# Mutating a minibinder against a MarR family regulator

The binding site on this Microbacterium MarR family winged helix-turn-helix transcriptional regulator posed a problem of mixed chemistry. Small hydroxyl-bearing residues and hydrophobic side chains lay among charges of both signs, so a binder had to cover nonpolar surface without stranding polar groups.

Target sequence: MNSDRRLEAILRVRDELTTVSRRGTARARQMTEVLTVIERALVNYIANNPGSRAIDIARFLGLNKSTVSRQLTSLHERGFVDVHVDPDDQRNRSLVLTEAGQRERARVDDGVFDAVVARVADWDDDEIARFADALTRFNNAEV

Starting 69-residue minibinder: MYYIDKKIKETKDPKEKKFLKYAKKRAKKGFKFYKSINGDDDEDEEEEQEFISKFVEENRLPIYEALFN

Structure prediction before any mutation:
């Protein structure tokens, strides 16, 4: 009987994660028509890892380098990403966000923040903290 | 003949032909950035043409809006 309860809880986690993922994708598309889901992932990585290269991003996201490079080129042409070239070594090229890229990232983040605020409006602070801790532990698991 | 050049030649709609010419020009400029972030200075005509085709297809709407709006 205890193993049945464990299995039922795991299945419910699977179903709830699927719902969160599907709803989050739909909301992101509604909140920003400027950046796709992949483009947002690129922008976030560059923001959190200044000086990164296209190969680093490809490795992190599990995408091939040519696909990442074309997406970065699109972001560059639209004014969201730039390259910083070391004047002493022109082969040292690192990716940075422009001011417009930083603003667009913040706008999407604000939309996600508002959605979370609305969904936990009736929760007490301890419930929110425990939920955040559980998600962090789940996301940091090595598999 | 490369795919994008064939499309430009065969397209009879003046607006679509104008778009394709503009899109090709934007993509060729973009290819320089693409190569620079990959650290590859070698120019490969086949690679450039594949890039142009995919870039124009993937970015049709924003390129179209930039040209006509």
């Amino acid at each position: 009987m205890n193993s049945d309860r464990r299995l039922e809880a795991i299945l419910r986690v699977r179903d709830e994660l699927t719902t969160v993922s599907r709803r989050g994708t739909a909301r992101a598309r509604q909140m920003t028509e400027v950046l796709t889901v992949i483009e947002r992932a690129l922008v976030n990585y560059i923001a959190n890892n200044p000086g990164s290269r296209a190969i680093d991003i490809a490795r992190f996201l599990g995408l091939n380098k040519s696909t990442v490079s074309r997406q970065l080129t699109s972001l560059h042409e639209r004014g969201f990403v730039d390259v910083h070239v070391d004047p002493d070594d022109q082969r040292n090229r690192s990716l940075v966000l422009t001011e417009a890229g930083q603003r667009e990232r913040a706008r999407v983040d604000d939309g996600v923040f508002d959605a979370v605020v609305a969904r936990v409006a009736d929760w007490d602070d301890d419930e929110i903290a425990r939920f955040a801790d559980a998600l962090t532990r789940f996301n940091n698991a090595e598999v | 003949m490369y795919y994008i050049d064939k499309k430009i030649k065969e397209t009879k709609d003046p607006k679509e032909k104008k778009f394709l010419k503009y899109a090709k020009k934007r993509a060729k400029k973009g290819f320089k950035f693409y190569k620079s972030i990959n650290g590859d200075d070698d120019e490969d005509e086949e690679e450039e043409q594949e890039f142009i085709s995919k870039f124009v297809e993937e970015n049709r709407l924003p390129i179209y809006e930039a040209l006509f709006n």

All structures and binding outcomes here were computed, not measured. The binder met the target through its second and third helices. Each variant was built on the current lead, initially the starting design, and compared with it. Mutations are all in the binder and were discarded unless noted.

## G30K

The G30K variant was predicted to bind far less avidly than the current lead. Binder Gly30, in helix 2, had only grazed target Thr73 and Glu77, and the lysine variant could not be placed reliably. Crowding may have outweighed any attraction to the glutamate.

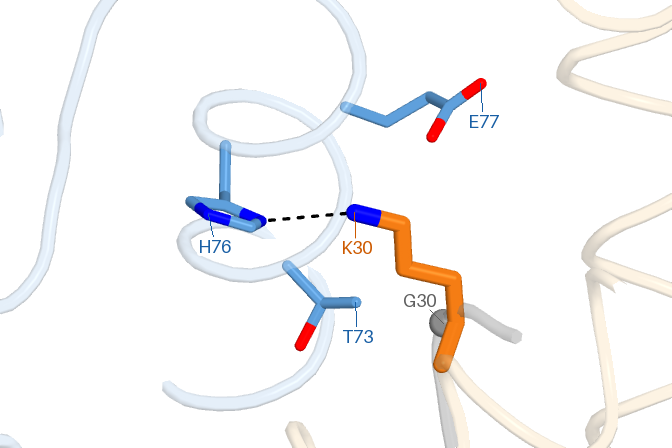
G30K near target Thr73, His76 and Glu77, with the old residue gray, the new one orange and target residues blue. In every panel, a dashed line is a polar contact in that particular model; the text follows the consensus of the predictions, so the two can differ.

## F51W and K54E

In the computational screen, F51W with K54E was predicted to weaken binding. In binder helix 3, Trp51 kept the phenylalanine's contacts with target Arg70 and Thr73 and hydrogen-bonded to target Ser69, while Glu54 removed a like charge beside Arg70. However, binder Tyr34 and Ile37 lost their respective contacts with Arg70 and Ser69, so rearrangement may have offset the gains.

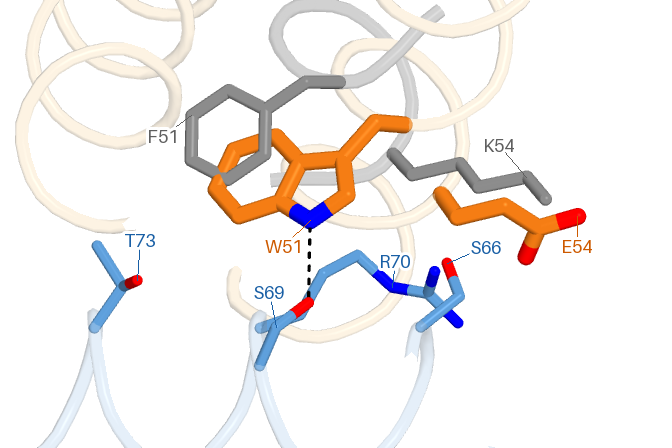
F51W and K54E with target Ser69, Arg70 and Thr73.

## F33L and F51Y

The F33L/F51Y variant bound much worse in the prediction. Binder Phe33 had rested against target Thr73, His76 and Val83, and binder Phe51 against target Arg70 and Thr73. Shrinking one side chain and adding a hydroxyl to the other left no dependable complex, and either could have been responsible.

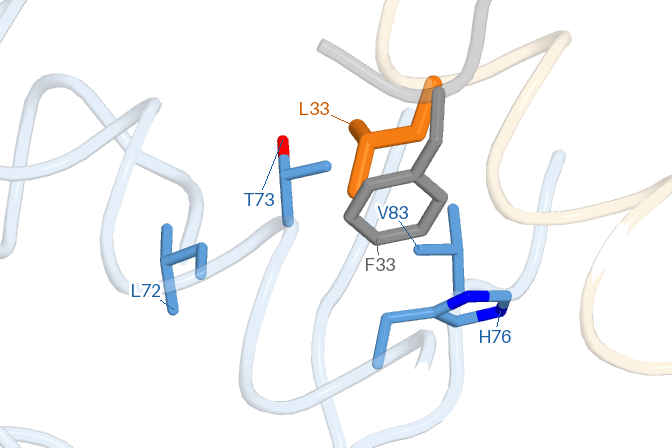
F33L beside target Thr73, His76 and Val83.

## G30A, S36E and K54E

In silico, the affinity of the G30A/S36E/K54E variant declined sharply. Binder Ser36 and Lys54 had adjoined target Arg93 and Arg70, respectively, so glutamates looked complementary, yet no credible binding mode emerged. The added methyl at position 30 was one possible cause.

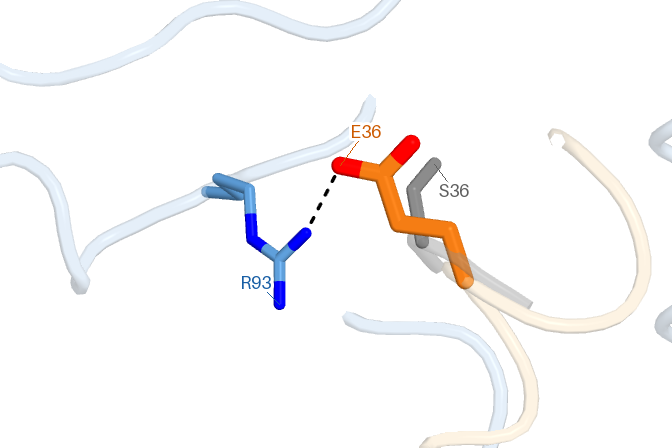
S36E beside target Arg93.

## F33Y

Engineered into the current lead, F33Y was predicted to loosen binding greatly. The only addition was a hydroxyl on the ring that had met target Thr73, His76 and Val83, but the binder's placement became uncertain. That partly hydrophobic patch may have accommodated the polar tip poorly.

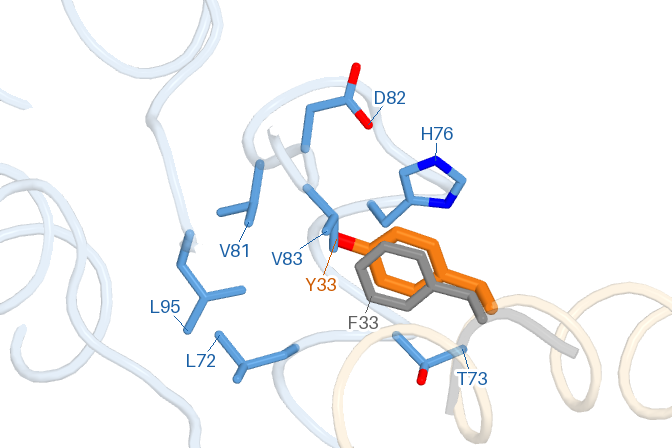
F33Y among target Leu72, Thr73, His76 and Val83.

## G30N

When G30N was introduced, predicted binding declined. The setback was milder than with lysine, although the complex was again poorly defined. Both results suggested little room for a side chain facing target Thr73 and Glu77.

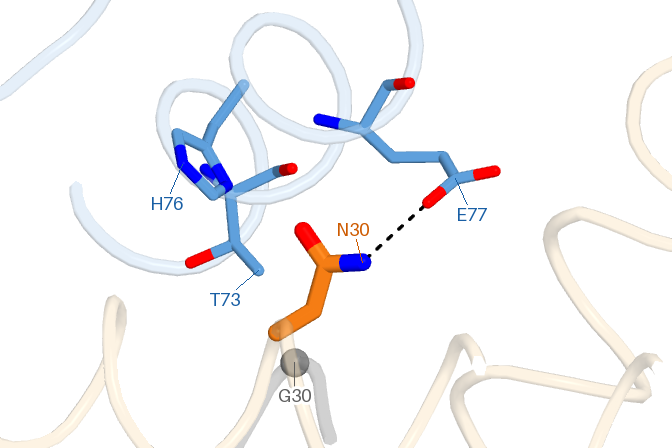
G30N near target Thr73, His76 and Glu77.

## F33L and Y34N

The F33L/Y34N variant was expected to bind far less avidly than the current lead. It removed neighboring rings from binder helix 2, including Tyr34, which had covered target Ser69 and Arg70. No convincing complex formed, perhaps because the smaller residues covered too little surface.

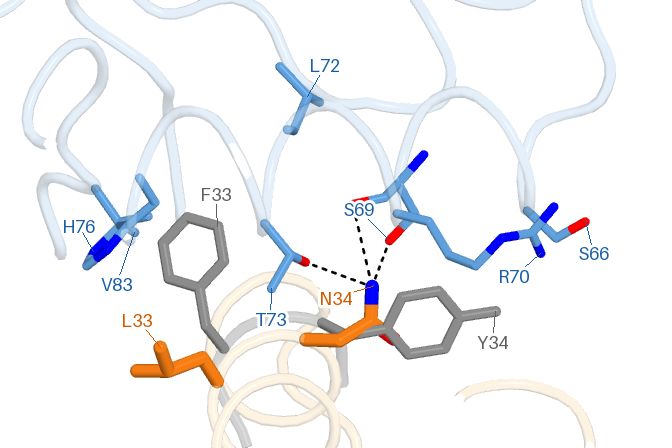
Y34N and F33L with target Ser69, Arg70, Thr73 and His76.

## Y34R and E58V

The screen predicted that Y34R with E58V would weaken binding severely. Binder Tyr34 had leaned on target Arg70, and binder Glu58 had formed a salt bridge with it. Adding a positive charge while removing that partner plausibly explained the failure to dock reliably.

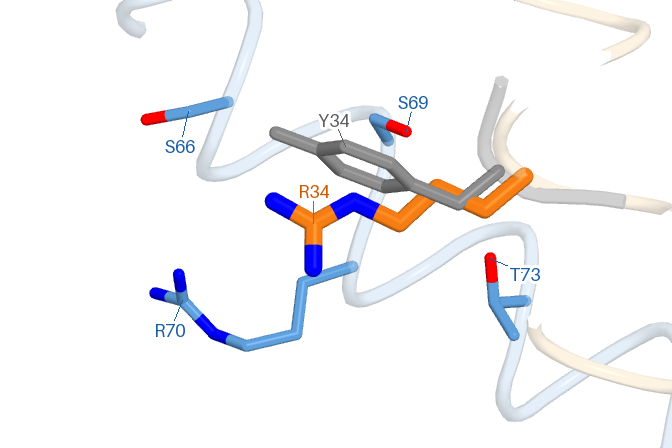
Y34R beside target Ser69 and Arg70.

## K54L

The K54L variant bound better in the prediction. Binder Lys54 had held a positive charge close to target Arg70, whereas leucine kept the contact without the repulsion, the likely source of the gain. Binder Glu58 also settled against Arg70, although binder Ser36 eased away from target Arg93. This variant became the current lead.

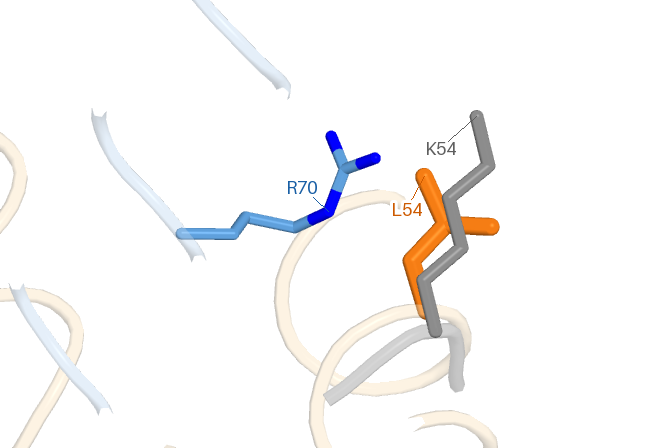
K54L beside target Arg70.

## R26L, G30R and N38P

The computed affinity of the R26L/G30R/N38P variant fell steeply. Its helix 2 mutations removed the side chains that had formed a salt bridge with target Glu77 (binder Arg26) and a hydrogen bond with target Ser69 (binder Asn38), and added bulk at position 30. Proline could also have distorted the helix. No trustworthy complex remained.

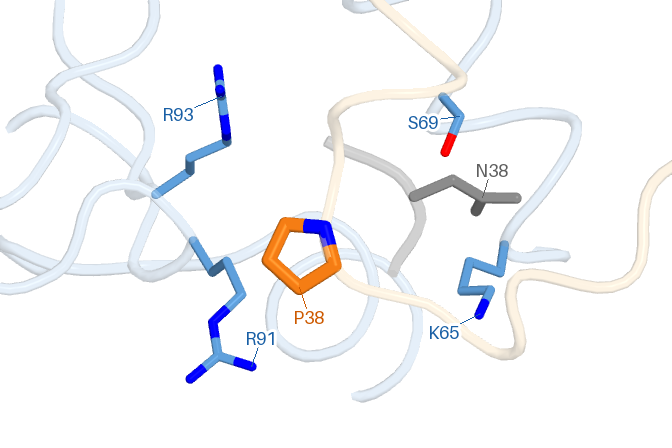
N38P near target Lys65 and Ser69, with the variant laid onto the earlier design's pose.

## I37Q, L54F and E58Q

Built into the current lead, I37Q, L54F and E58Q were predicted to loosen binding substantially. A polar amide replaced binder Ile37, which had touched target Ser69 and Leu72. Beside target Arg70, the binder gained bulk and lost a negative charge. The binding mode was unresolved, and no mutation could be singled out.

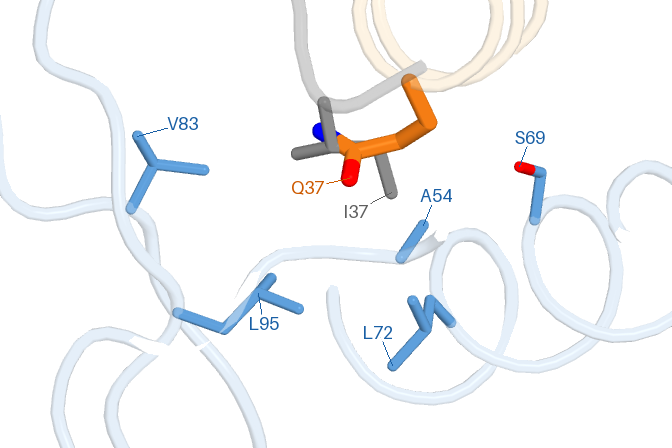
I37Q near target Ser69, Leu72 and Val83.

## R26E and F51L

With R26E and F51L introduced, modelled binding dropped markedly. The first reversed the charge facing target Glu77, and the second removed the ring lying over target Arg70 and Thr73. Either might have accounted for the uncertain docking.

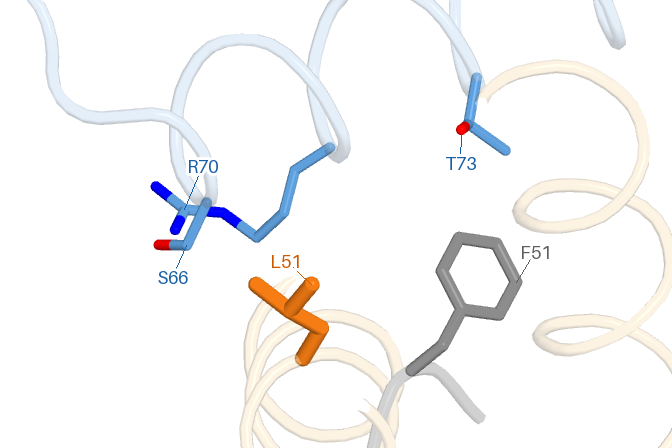
F51L beside target Arg70 and Thr73.

## F55Y and R60Y

The F55Y/R60Y variant was predicted to bind more avidly than the current lead. In binder helix 3, Tyr55 retained the phenylalanine's contacts with target Thr73 and Ser74 and added hydrogen bonds to the Thr73 backbone and target Glu77. Binder Arg60 had lacked a steady partner, whereas Tyr60 lay against Glu77 and hydrogen-bonded to it. Hydroxyl donors seemed to suit this carboxylate, though their separate contributions were unknown. Both mutations were carried forward.

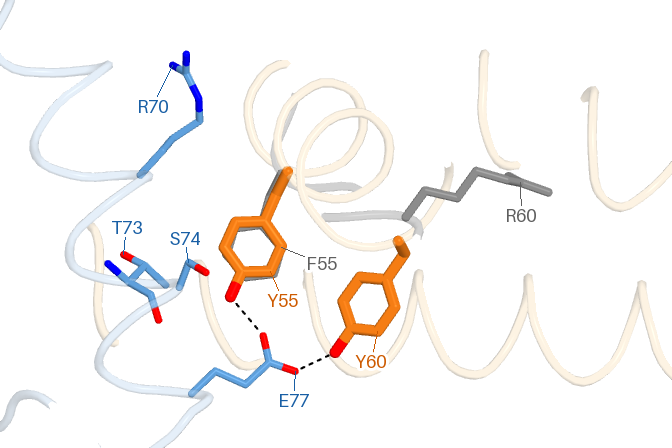
F55Y and R60Y with target Thr73, Ser74 and Glu77.

## F33Y and Y60H

In the screen, F33Y with Y60H was predicted to weaken binding considerably. Binder Tyr33 kept the phenylalanine's contacts and hydrogen-bonded to the backbone of target Val83, but the shorter His60 scarcely reached target Glu77. Since F33Y had already fared badly alone, losing Tyr60's hydrogen bond was not necessarily the whole explanation.

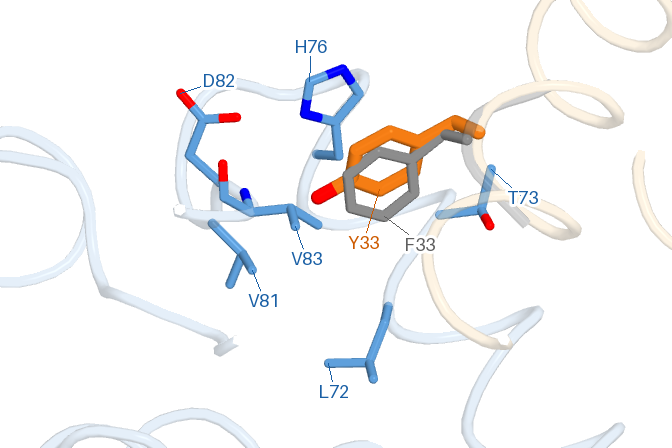
F33Y among target Thr73, His76 and Val83.

## L54R, E58K and Y60P

The L54R/E58K/Y60P variant bound far worse in the model and found no reliable position. Positive charges replaced the binder's leucine and glutamate beside target Arg70, probably repelling it. Proline removed the hydrogen-bond donor to target Glu77 and may have disrupted helix 3.

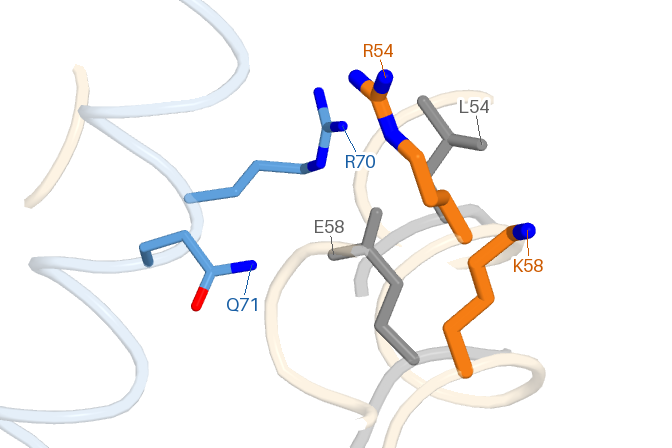
L54R and E58K near target Arg70 and Gln71, with the variant laid onto the earlier design's pose.

## S36L, E57Q and A66E

In silico, the affinity of the S36L/E57Q/A66E variant improved over the current lead. Binder Ser36 had merely brushed target Arg93, whereas leucine nestled against both Arg93 and target Val83, and binder Ile37 also reached Val83. Binder positions 57 and 66 made no lasting contact before or after. Added hydrophobic coverage was thus the simplest explanation, though S36L was not tested alone. All three mutations were kept.

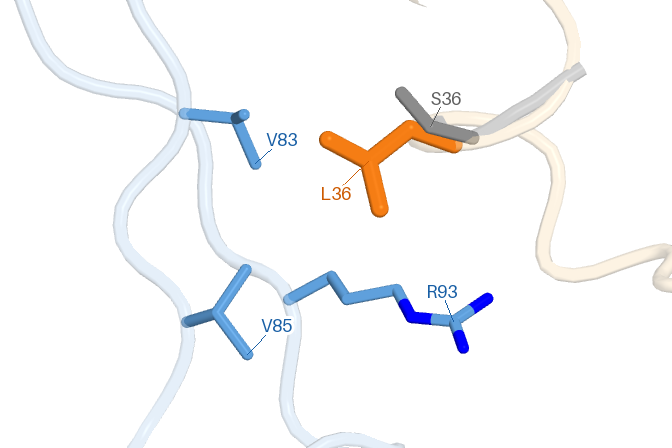
S36L beside target Val83, Val85 and Arg93.

## E58D and Y60K

Engineered into the current lead, E58D and Y60K were predicted to loosen binding greatly. Binder Asp58 preserved the salt bridge to target Arg70 but lost the glutamate's close packing. Binder Lys60, like the original arginine, did not engage target Glu77, and binder Phe33, Phe51 and Tyr55 also lost contacts. Complementary charge alone appeared insufficient.

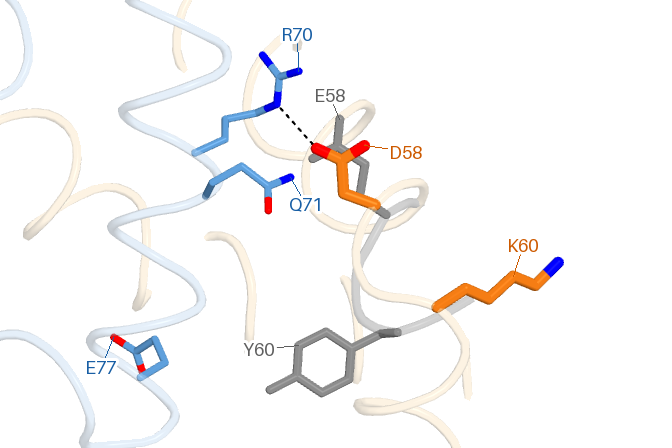
E58D and Y60K with target Arg70 and Glu77.

## F33I and I37Q

When F33I and I37Q were introduced, predicted binding declined steeply. The binder's original phenylalanine and isoleucine had together covered target Leu72, His76 and Val83, among other residues. A smaller branched side chain and a polar amide presumably fitted that patch poorly, and the complex became ill-defined.

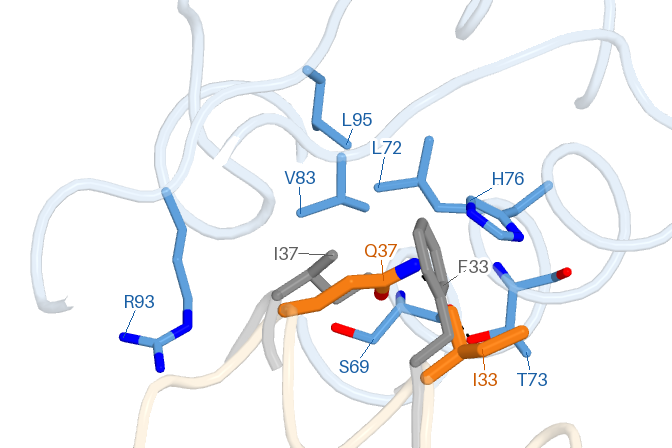
I37Q and F33I with target Leu72, His76 and Val83.

## L54K, Y55D and E58K

The L54K/Y55D/E58K variant was expected to bind far less avidly than the current lead. Two lysines replaced the binder's partners for target Arg70, and aspartate replaced the tyrosine bonded to target Glu77. Repulsion at both sites offered a plausible reason why no dependable complex was found.

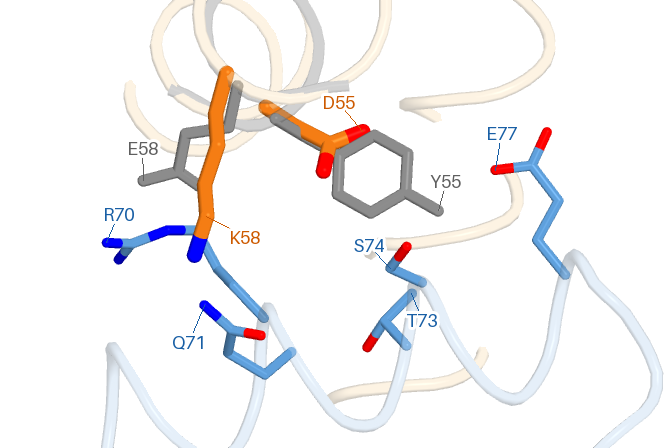
Y55D and E58K near target Arg70 and Glu77, with the variant laid onto the earlier design's pose.

## The final design and the target's preferences

The best design carried S36L, K54L, F55Y, E57Q, R60Y and A66E. It was predicted to bind far better than the starting design, with a confidently modelled interface.

Final sequence: MYYIDKKIKETKDPKEKKFLKYAKKRAKKGFKFYKLINGDDDEDEEEEQEFISLYVQENYLPIYEELFN

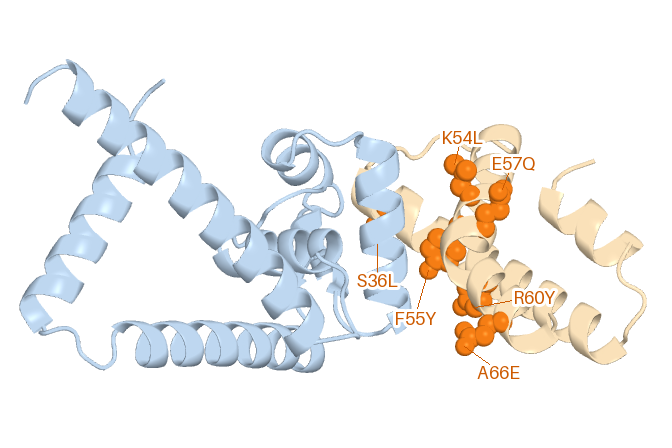
The final complex, with the target pale blue, the binder pale orange and side chains that differ from the start as orange spheres.

In binder helix 2, the predictions favored Phe33, Leu36 and Ile37 as hydrophobic cover around target Leu72, His76 and Val83, with glycine retained at position 30. Target Arg70 was best surrounded by binder Tyr34, Phe51, an uncharged Leu54 and the salt-bridging Glu58. Target Glu77 was best met by binder Arg26 and the hydroxyls of Tyr55 and Tyr60. Binder Asn38 and Asn59 hydrogen-bonded to target Ser69 and Ser74, respectively, and binder Asp41 paired with target Arg93.

The clearest predicted liabilities, each isolated by a single mutation, were lysine or asparagine at binder position 30, tyrosine at 33 and a positive charge at 54. Combined mutations also argued, less directly, against shrinking the interface aromatics, making position 37 polar, introducing proline, or placing like charges beside target Arg70 or Glu77.